# Binding the sheet edge of a Sulfolobaceae thioesterase domain

An exposed β-strand offers backbone hydrogen bonds, but water already satisfies them. A binder must replace that water while accommodating the greasy and charged side chains nearby. That is the problem posed by this thioesterase domain-containing protein from Sulfolobaceae.

Target sequence: MSVTQQDLITYIESHPMSKLLELKVEEITEDRVVVKFPFKELISIPGDMVHGGISMYVLDTVCWSVARLVSDTQVLTLELKFSFLEPLKGKEFRVIGKILKKGKRTIFAEGEIYNDKGKLCVKALGTFMKVN

Starting 69-residue minibinder: QEFEFYVPGALALNFGGFSRDQMLAAFRASEAGFLEVAKSDDDDERRYAQERARYWRDMIAELERLPNQ

Computed backbone of the complex, before any changes:
């Protein structure tokens, strides 16, 4: 059963962690989800860098959301591959999720976090299984 | 420096500490999911899933060699 864009906005924004992060949906299209969140000392480590666990949370959220958006059934996360490319520093961050490939039983989604200078800092590849 | 690694799906949203048993359950769930995908009649999807299932089987074996805590 398909989900609506409003269902995804609710999924993304209503989780207690998302509220703590002030995670906000900026865009949902047919195969793309974009969210943003501000820097906060609460989510940082020494050097004013965002904690890697926070990056993994937002990337997982966005990758699952775009995979669910394009699936006519529920999806189950099988694994996520994370690539930490640069320290995530700045005042505000943009997270982009998009579909990479739809197989018969699988969906591959990729996620990216950009800092406020437009630099790609963290990338994820999510593998999802369609369940029915 | 650049780092990359794989996280099993069942652990993706949990940032607290994990027991060995919790990690094993998550690794087994990922392996089982890929074994299910490996039933695909799409050759590329089946071969990919077989490879990923083997990866998680190997990770389970590695984890099982660690002492219980």
């Amino acid at each position: 059963m398909s989900v609506t864009q409003q269902d995804l906005i609710t999924y993304i924004e209503s989780h207690p962690m998302s509220k703590l992060l002030e995670l906000k949906v900026e865009e949902i299209t047919e195969d793309r989800v974009v969210v943003k969140f501000p820097f906060k000392e609460l989510i940082s480590i020494p050097g004013d860098m965002v904690h890697g666990g926070i990056s993994m949370y937002v990337l997982d959220t966005v990758c699952w959301s775009v995979a669910r958006l394009v699936s006519d059934t529920q999806v189950l996360t099988l694994e996520l591959k994370f690539s930490f490319l640069e320290p995530l520093k700045g005042k505000e961050f943009r997270v982009i999720g998009k579909i990479l490939k739809k197989g018969k039983r699988t969906i591959f989604a990729e996620g990216e976090i950009y800092n406020d200078k437009g630099k790609l800092c963290v990338k994820a590849l999510g593998t999802f299984m369609k369940v029915n | 420096q650049e780092f990359e690694f794989y996280v099993p799906g069942a652990l993706a949203l949990n940032f607290g500490g994990f027991s060995r048993d919790q990690m094993l359950a998550a690794f087994r769930a990922s392996e089982a999911g890929f074994l299910e995908v490996a039933k695909s009649d799409d050759d590329d999807e089946r071969r990919y899933a077989q490879e990923r299932a083997r990866y998680w089987r190997d990770m389970i074996a590695e984890l099982e060699r660690l002492p219980n805590q």

The binder pairs its strand with the target's Leu78–Phe84 stretch. Its following loop meets a target helix, while its own two helices reach across the sheet toward target Lys104, Arg105 and Thr106.

All structures and binding outcomes here are computed, not measured. Each mutant is built on the best design so far, the incumbent, and compared with it.

## The paired strand and the second helix

Is a mutant with Phe3Leu, Tyr6Ala, Val7Tyr and Glu45Trp a stronger or weaker candidate? Weaker, the prediction says. No reliable complex emerges. Three mutations alter the pairing strand, while tryptophan removes the carboxylate that hydrogen-bonds to the backbone of target Lys104, Arg105 and Thr106. Any could be responsible.

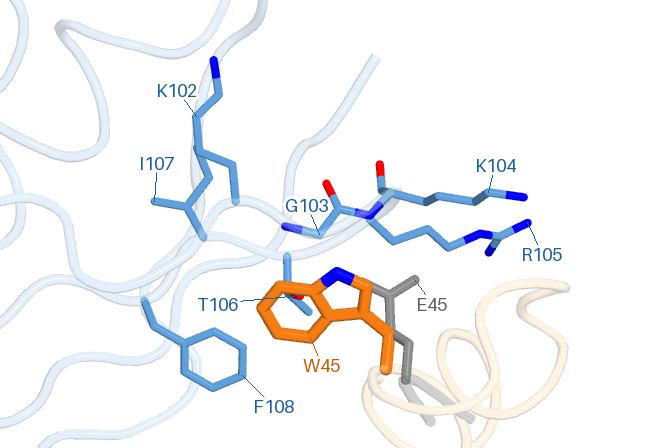
Glu45Trp overlaid on the incumbent's pose near target Lys104–Thr106, with the old side chain gray, the new one orange and target residues blue. Only one of the repeated predictions is pictured each time, with dashes for its possible hydrogen bonds; the description keeps to bonds found in a majority of the models.

Would adopting Phe5Met, Val7Met, Gly9His and Phe34Lys improve our hit? No, it is a predicted setback, again with uncertain placement. Binder Phe34 normally rests against target Leu78, Glu79 and Thr127. Lysine may suit that largely nonpolar seat poorly, though the other mutations cloud the explanation.

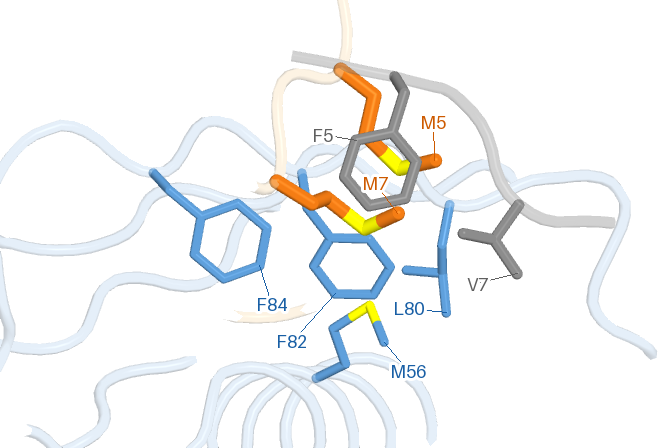
Phe5Met and Val7Met with target Met56, Leu80, Phe82 and Phe84.

How does the Glu2Asp, Tyr6Val mutant bind? In the model, about as well as the incumbent, which stays. Aspartate still touches target Leu85, and valine still lies against target Glu79 and Lys81. Position 6 apparently needs no aromatic ring, and valine is well suited to strands.

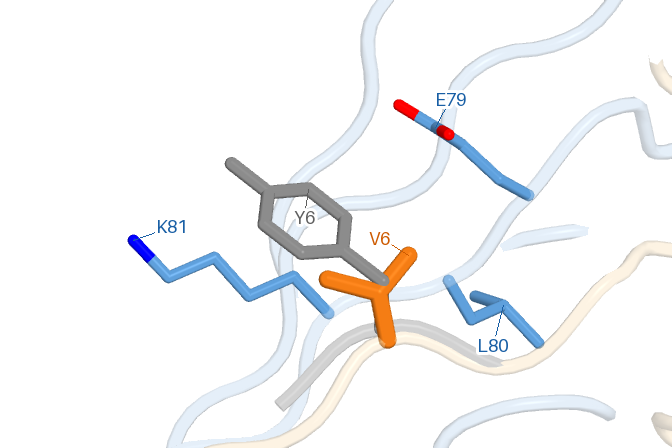
Tyr6Val beside target Glu79, Leu80 and Lys81.

## The strand and the loop that follows it

Do Phe15Tyr and Lys39Leu make a stronger or weaker candidate? Neither; it is predicted to be equivalent and is not kept. Tyrosine retains contact with target Met56 and Tyr57, trades Gly53 for Phe82, and hydrogen-bonds to Asp60. That bond may merely repay the cost of displacing water. Binder position 39 only grazes target Arg105 either way.

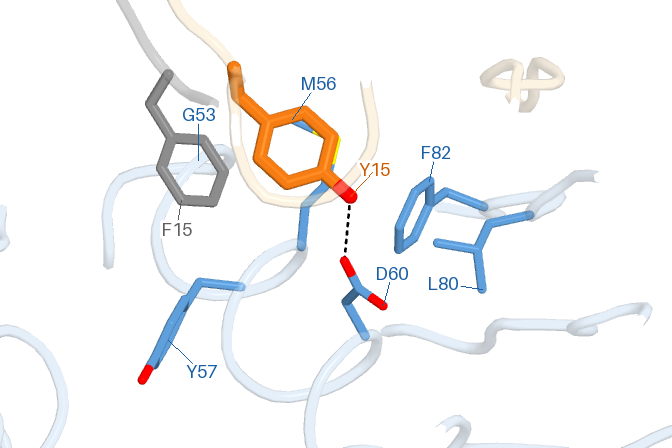
Phe15Tyr among target Gly53, Met56, Tyr57, Asp60 and Phe82.

Would switching to Tyr6Gln, Gly9Ala, Glu45Trp and Tyr48Ile help? No, the calculation indicates a setback and cannot place the binder reliably. The Glu45 carboxylate disappears again, along with the binder ring that meets target Phe108, so the cause remains ambiguous.

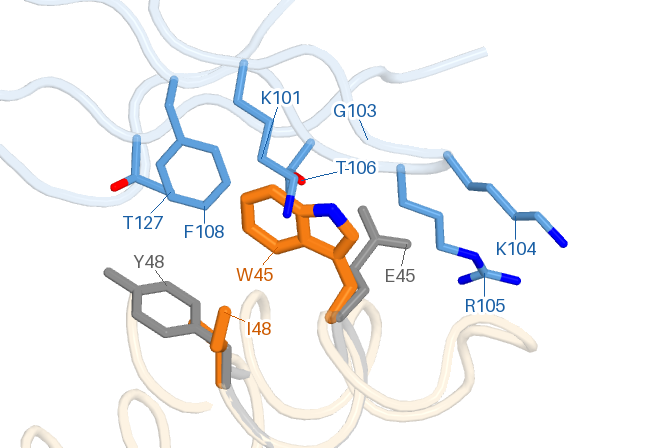
Glu45Trp and Tyr48Ile overlaid on the incumbent's pose near target Lys104–Thr106, Phe108 and Thr127.

How does a mutant with Glu2Phe, Phe5Met, Tyr6Val and Phe15Pro compare? It is predicted to bind more tightly and becomes the incumbent. Binder Phe2 offers target Leu85 a hydrophobic partner. Flexible Met5 keeps the backbone bond and the contacts with target Met56 and Phe84, adding packing against Phe82. Val6 preserves its predecessor's contacts, while Pro15 touches only target Gly53. No single mutation can claim the gain, but a ring at 15 seems dispensable.

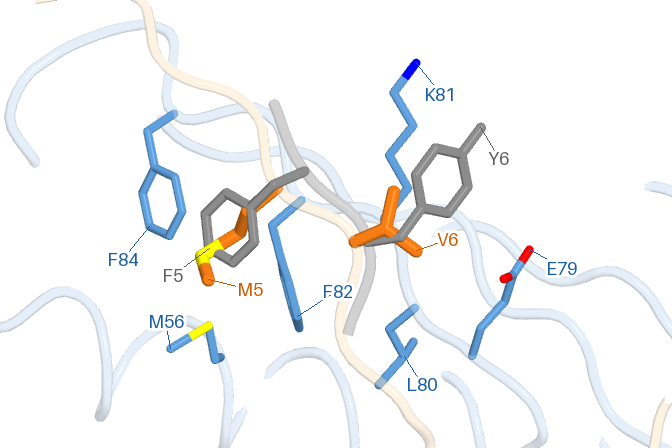
Phe5Met and Tyr6Val with target Met56, Glu79–Phe82 and Phe84.

Is the Glu4Ile, Gly9Trp mutant a stronger or weaker prospect? It looks computationally equivalent, so the incumbent stays. Isoleucine still touches target Lys81 but forfeits the salt bridge to it and a hydrogen bond to Ser83. Tryptophan exchanges a backbone bond with target Leu78 for packing on Thr77, and binder Met5 loses target Phe82 and Phe84. The contacts do not explain why these losses cost so little.

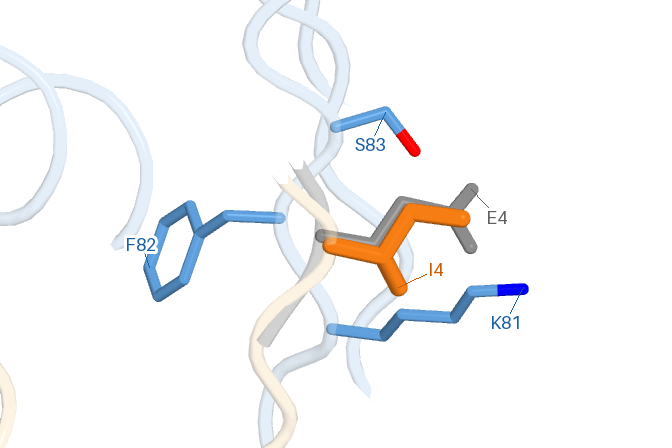
Glu4Ile beside target Lys81, Phe82 and Ser83.

Would Leu13Ala, Asp58Glu and Leu66Met improve our hit? Yes, a predicted improvement, and all three carry forward. Alanine largely gives up leucine's contacts with target Tyr57 and Asp60, while neighboring binder Ala12 gains target Leu80. A smaller side chain may let the loop settle closer, although positions 58 and 66, neither in steady contact, could contribute through the fold.

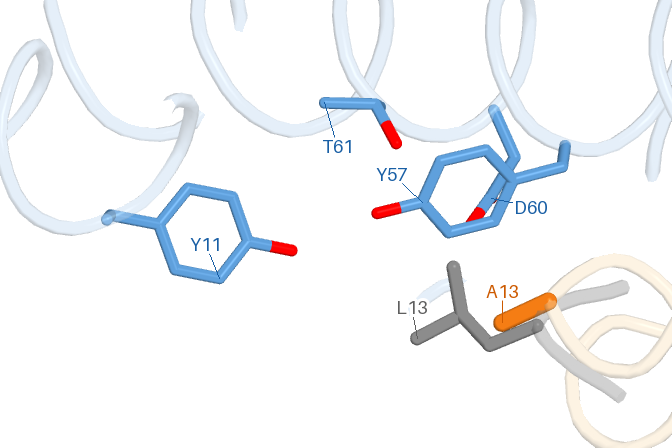
Leu13Ala near target Tyr11, Tyr57, Asp60 and Thr61.

## The binder's N-terminus and the target's basic loop

How does the mutant carrying Gln1Met, Phe3Val, Gly9Ser and Glu45Arg bind? Far more weakly, by prediction. No dependable pose remains. Valine removes the binder ring that now lies on target Phe84, and arginine puts positive charge where glutamate nestled beside target Lys104 and Arg105. Repulsion is plausible but untested on its own.

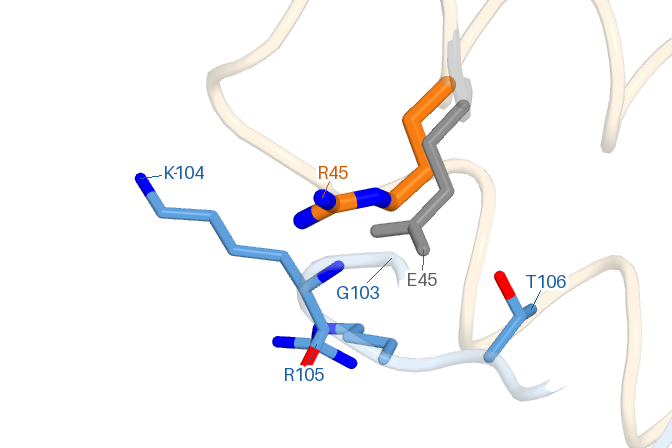
Glu45Arg overlaid on the incumbent's pose beside target Gly103–Thr106.

Do Phe3Tyr and Asp41Leu yield a stronger or weaker candidate? A much weaker one, the model suggests, with no trustworthy placement. Leucine cannot reproduce binder Asp41's salt bridge to target Lys104, and tyrosine adds a hydroxyl to the ring that meets target Phe84. Either or both may matter.

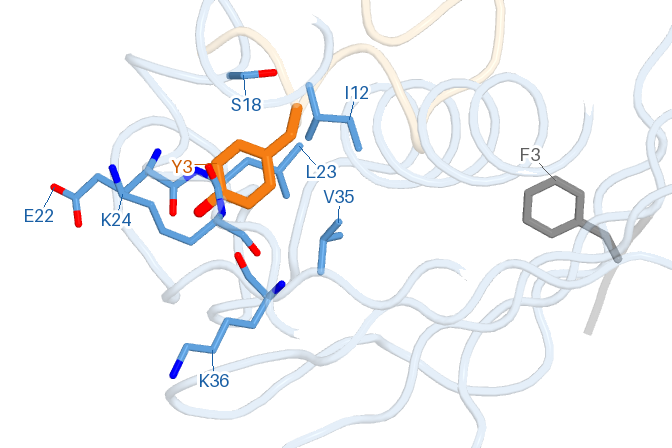
Phe3Tyr in an overlay on the incumbent's pose, with target residues including Ile12, Glu22, Leu23 and Val35.

Would taking Gln1Ser, Ala10Pro and Arg20Lys be an advance? No, it is a modelled setback. Binder position 1 still just brushes target Phe84, and the other two make no steady contact. Binder Tyr48 even gains a hydrogen bond to target Thr127. Contacts offer no explanation, though proline might constrain the loop unfavorably.

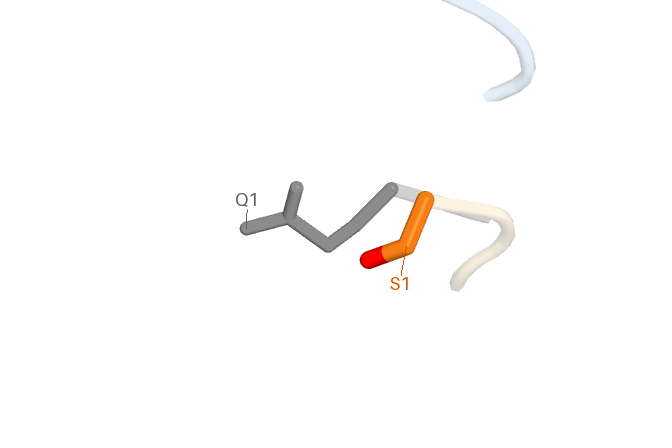
Gln1Ser, with no target residue close enough to draw.

## The face of the sheet

How does the Glu4Val, Phe34Asn mutant compare? Its predicted binding is much weaker. Valine has no steady target contact, and asparagine keeps only a faint touch on target Leu78. Binder Met5, Val6 and Pro15 also lose contacts. Since the loss of Glu4 was tolerated in an earlier mutant, replacing the broad Phe34 ring with a small polar group is the likelier cause.

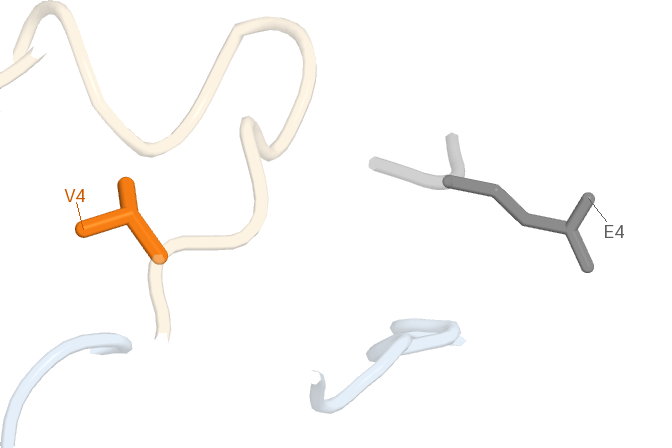
Glu4Val with the incumbent overlaid on the mutant's pose and no target residue close enough to draw.

Is a mutant with Ser30Asn, Phe34Tyr, Glu45Ser and Arg52Phe stronger or weaker? Far weaker in the calculation, which finds no convincing complex. The mutations alter the binder's hydrogen-bond partner for the target Leu78 backbone, its ring on the sheet, its Glu45 carboxylate and its salt bridge to target Glu79. Their effects cannot be separated.

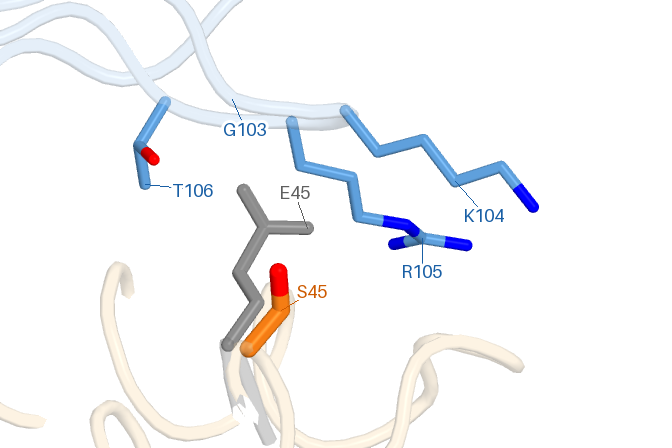
Glu45Ser overlaid on the incumbent's pose beside target Gly103–Thr106.

Would Phe3Tyr, Val7Leu and Glu45Arg improve on the incumbent? No, they bring a large predicted setback and leave the pose unresolved. Leucine adds bulk where binder Val7 meets target Phe82. The other two mutations have each appeared in a poorly rated mutant, and this fifth replacement of Glu45 strengthens the suspicion that its carboxylate matters.

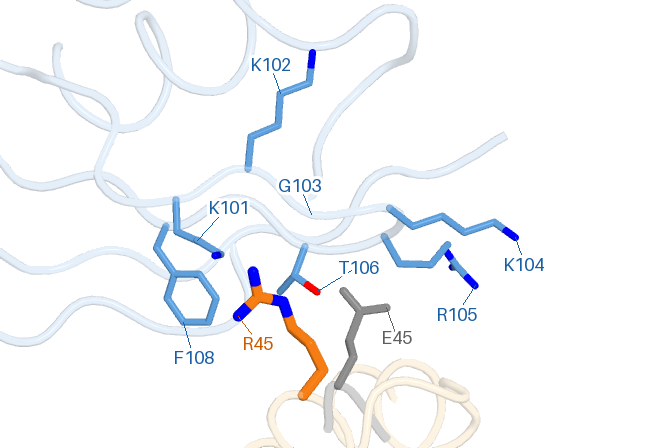
Glu45Arg with target Lys101–Thr106 and Phe108.

How does the combination of Met5Glu, Phe34Leu, Val37Thr and Arg52Phe bind? Much more weakly, we expect, and no pose is credible. Glutamate would bring charge against target Phe82 and Phe84, and threonine a hydroxyl against target Thr106 and Met129. The binder also loses its Phe34 ring and its salt bridge to target Glu79, leaving several plausible causes.

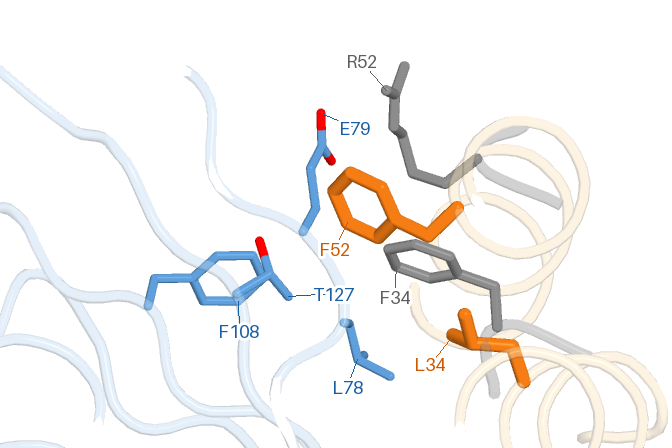
Arg52Phe and Phe34Leu with target Leu78, Glu79, Phe108 and Thr127.

## The rim of the interface and beyond

Do Gln1Ser, Phe3Gly, Met5Phe and Arg52His make a stronger or weaker candidate? Weaker, as modelled. The strand's backbone bonds survive, but Gly3 cannot pack on target Phe84, and Phe5 loses packing on target Phe82. Histidine reduces the salt bridge with target Glu79 to a hydrogen bond, and binder Trp56 stops packing there. New contacts from binder Phe2 to target Glu86 and Pro87, and from binder Tyr48 to target Thr127, apparently fail to compensate.

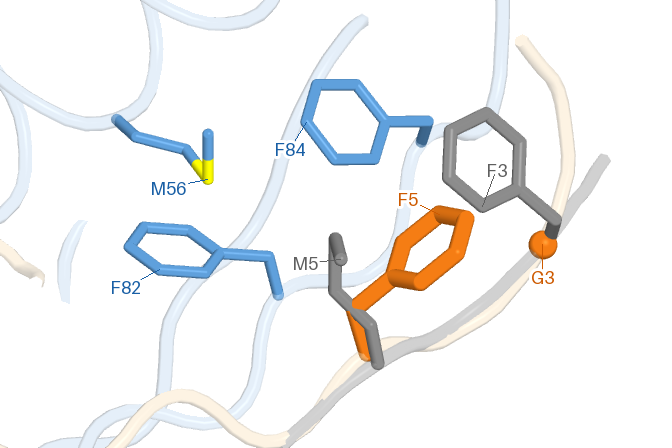
Met5Phe and Phe3Gly with target Met56, Phe82 and Phe84.

Would swapping in Glu36Asp and Val37Met improve our hit? No, the forecast is a setback. Aspartate keeps the bonds to target Arg105, and methionine still meets target Thr106 and Met129. Binder Ser40 loses its contact with Arg105, while binder Tyr48 again bonds to target Thr127. A shorter acid beside a longer hydrophobe may subtly disturb the fit.

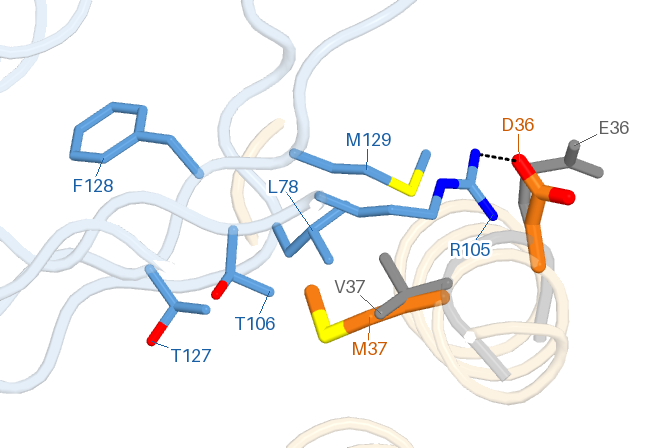
Val37Met and Glu36Asp near target Arg105, Thr106 and Met129.

How does the Gly17Asn, Met59Gln mutant compare? It is predicted to bind far more tightly and becomes the incumbent. Neither position contacts the target steadily, before or after, so the contacts cannot explain the gain. Asparagine can adopt glycine-like turn geometry, and glutamine may suit a helix surface, but any benefit to the fold is conjecture.

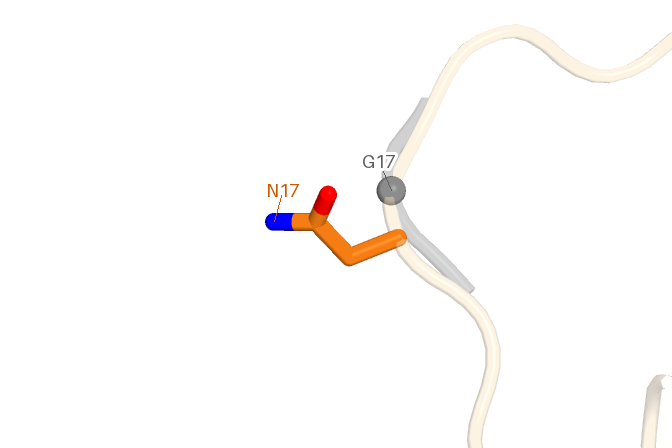
Gly17Asn, with no target residue close enough to draw.

## What this target wants

That mutant is the best overall, with a confidently modelled interface and a much better predicted standing than the start. It carries Glu2Phe, Phe5Met, Tyr6Val, Leu13Ala, Phe15Pro, Gly17Asn, Asp58Glu, Met59Gln and Leu66Met.

Final sequence: QFFEMVVPGALAANPGNFSRDQMLAAFRASEAGFLEVAKSDDDDERRYAQERARYWREQIAELERMPNQ

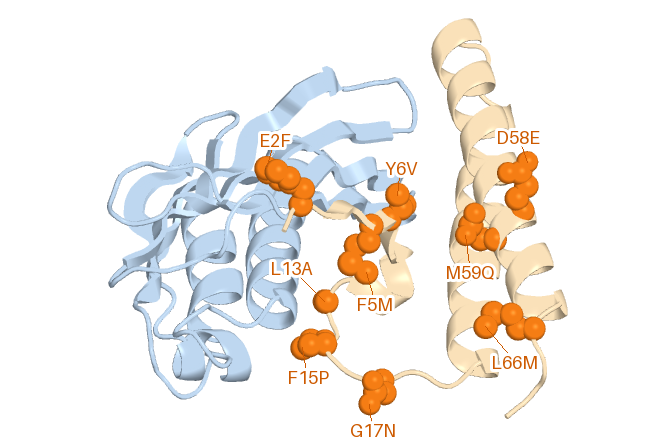
The final complex, with the target pale blue, the binder pale orange and side chains that differ from the start as orange spheres.

The predictions favor a binder strand whose positions 3, 5 and 7 hydrogen-bond to the backbone of target Phe84, Phe82 and Leu80. Nonpolar Phe3, Met5 and Val7 cover the two target rings, and Phe2 meets target Leu85. Binder positions 4 and 6 appear more tolerant, and small residues can serve at 13 and 15.

Across the sheet, the favored binder keeps Phe34 on target Leu78, compact Val37 against target Thr106 and Met129, and Tyr48 on target Phe108. Its charges complement the target's: binder Arg52 pairs with Glu79, binder Glu36 with Arg105, and binder Asp41 with Lys104, while binder Glu45 accepts hydrogen bonds from the backbone of target residues 104–106.

Because mutations came in groups, individual preferences remain inferences. Even so, the predictions argue against replacing binder Glu45 or Phe34, stripping charge from 41 or 52, or putting polar groups into the hydrophobic contacts. They also caution against chasing extra hydrogen bonds, which appear in equivalent and weaker mutants alike, while overlooking positions outside the interface.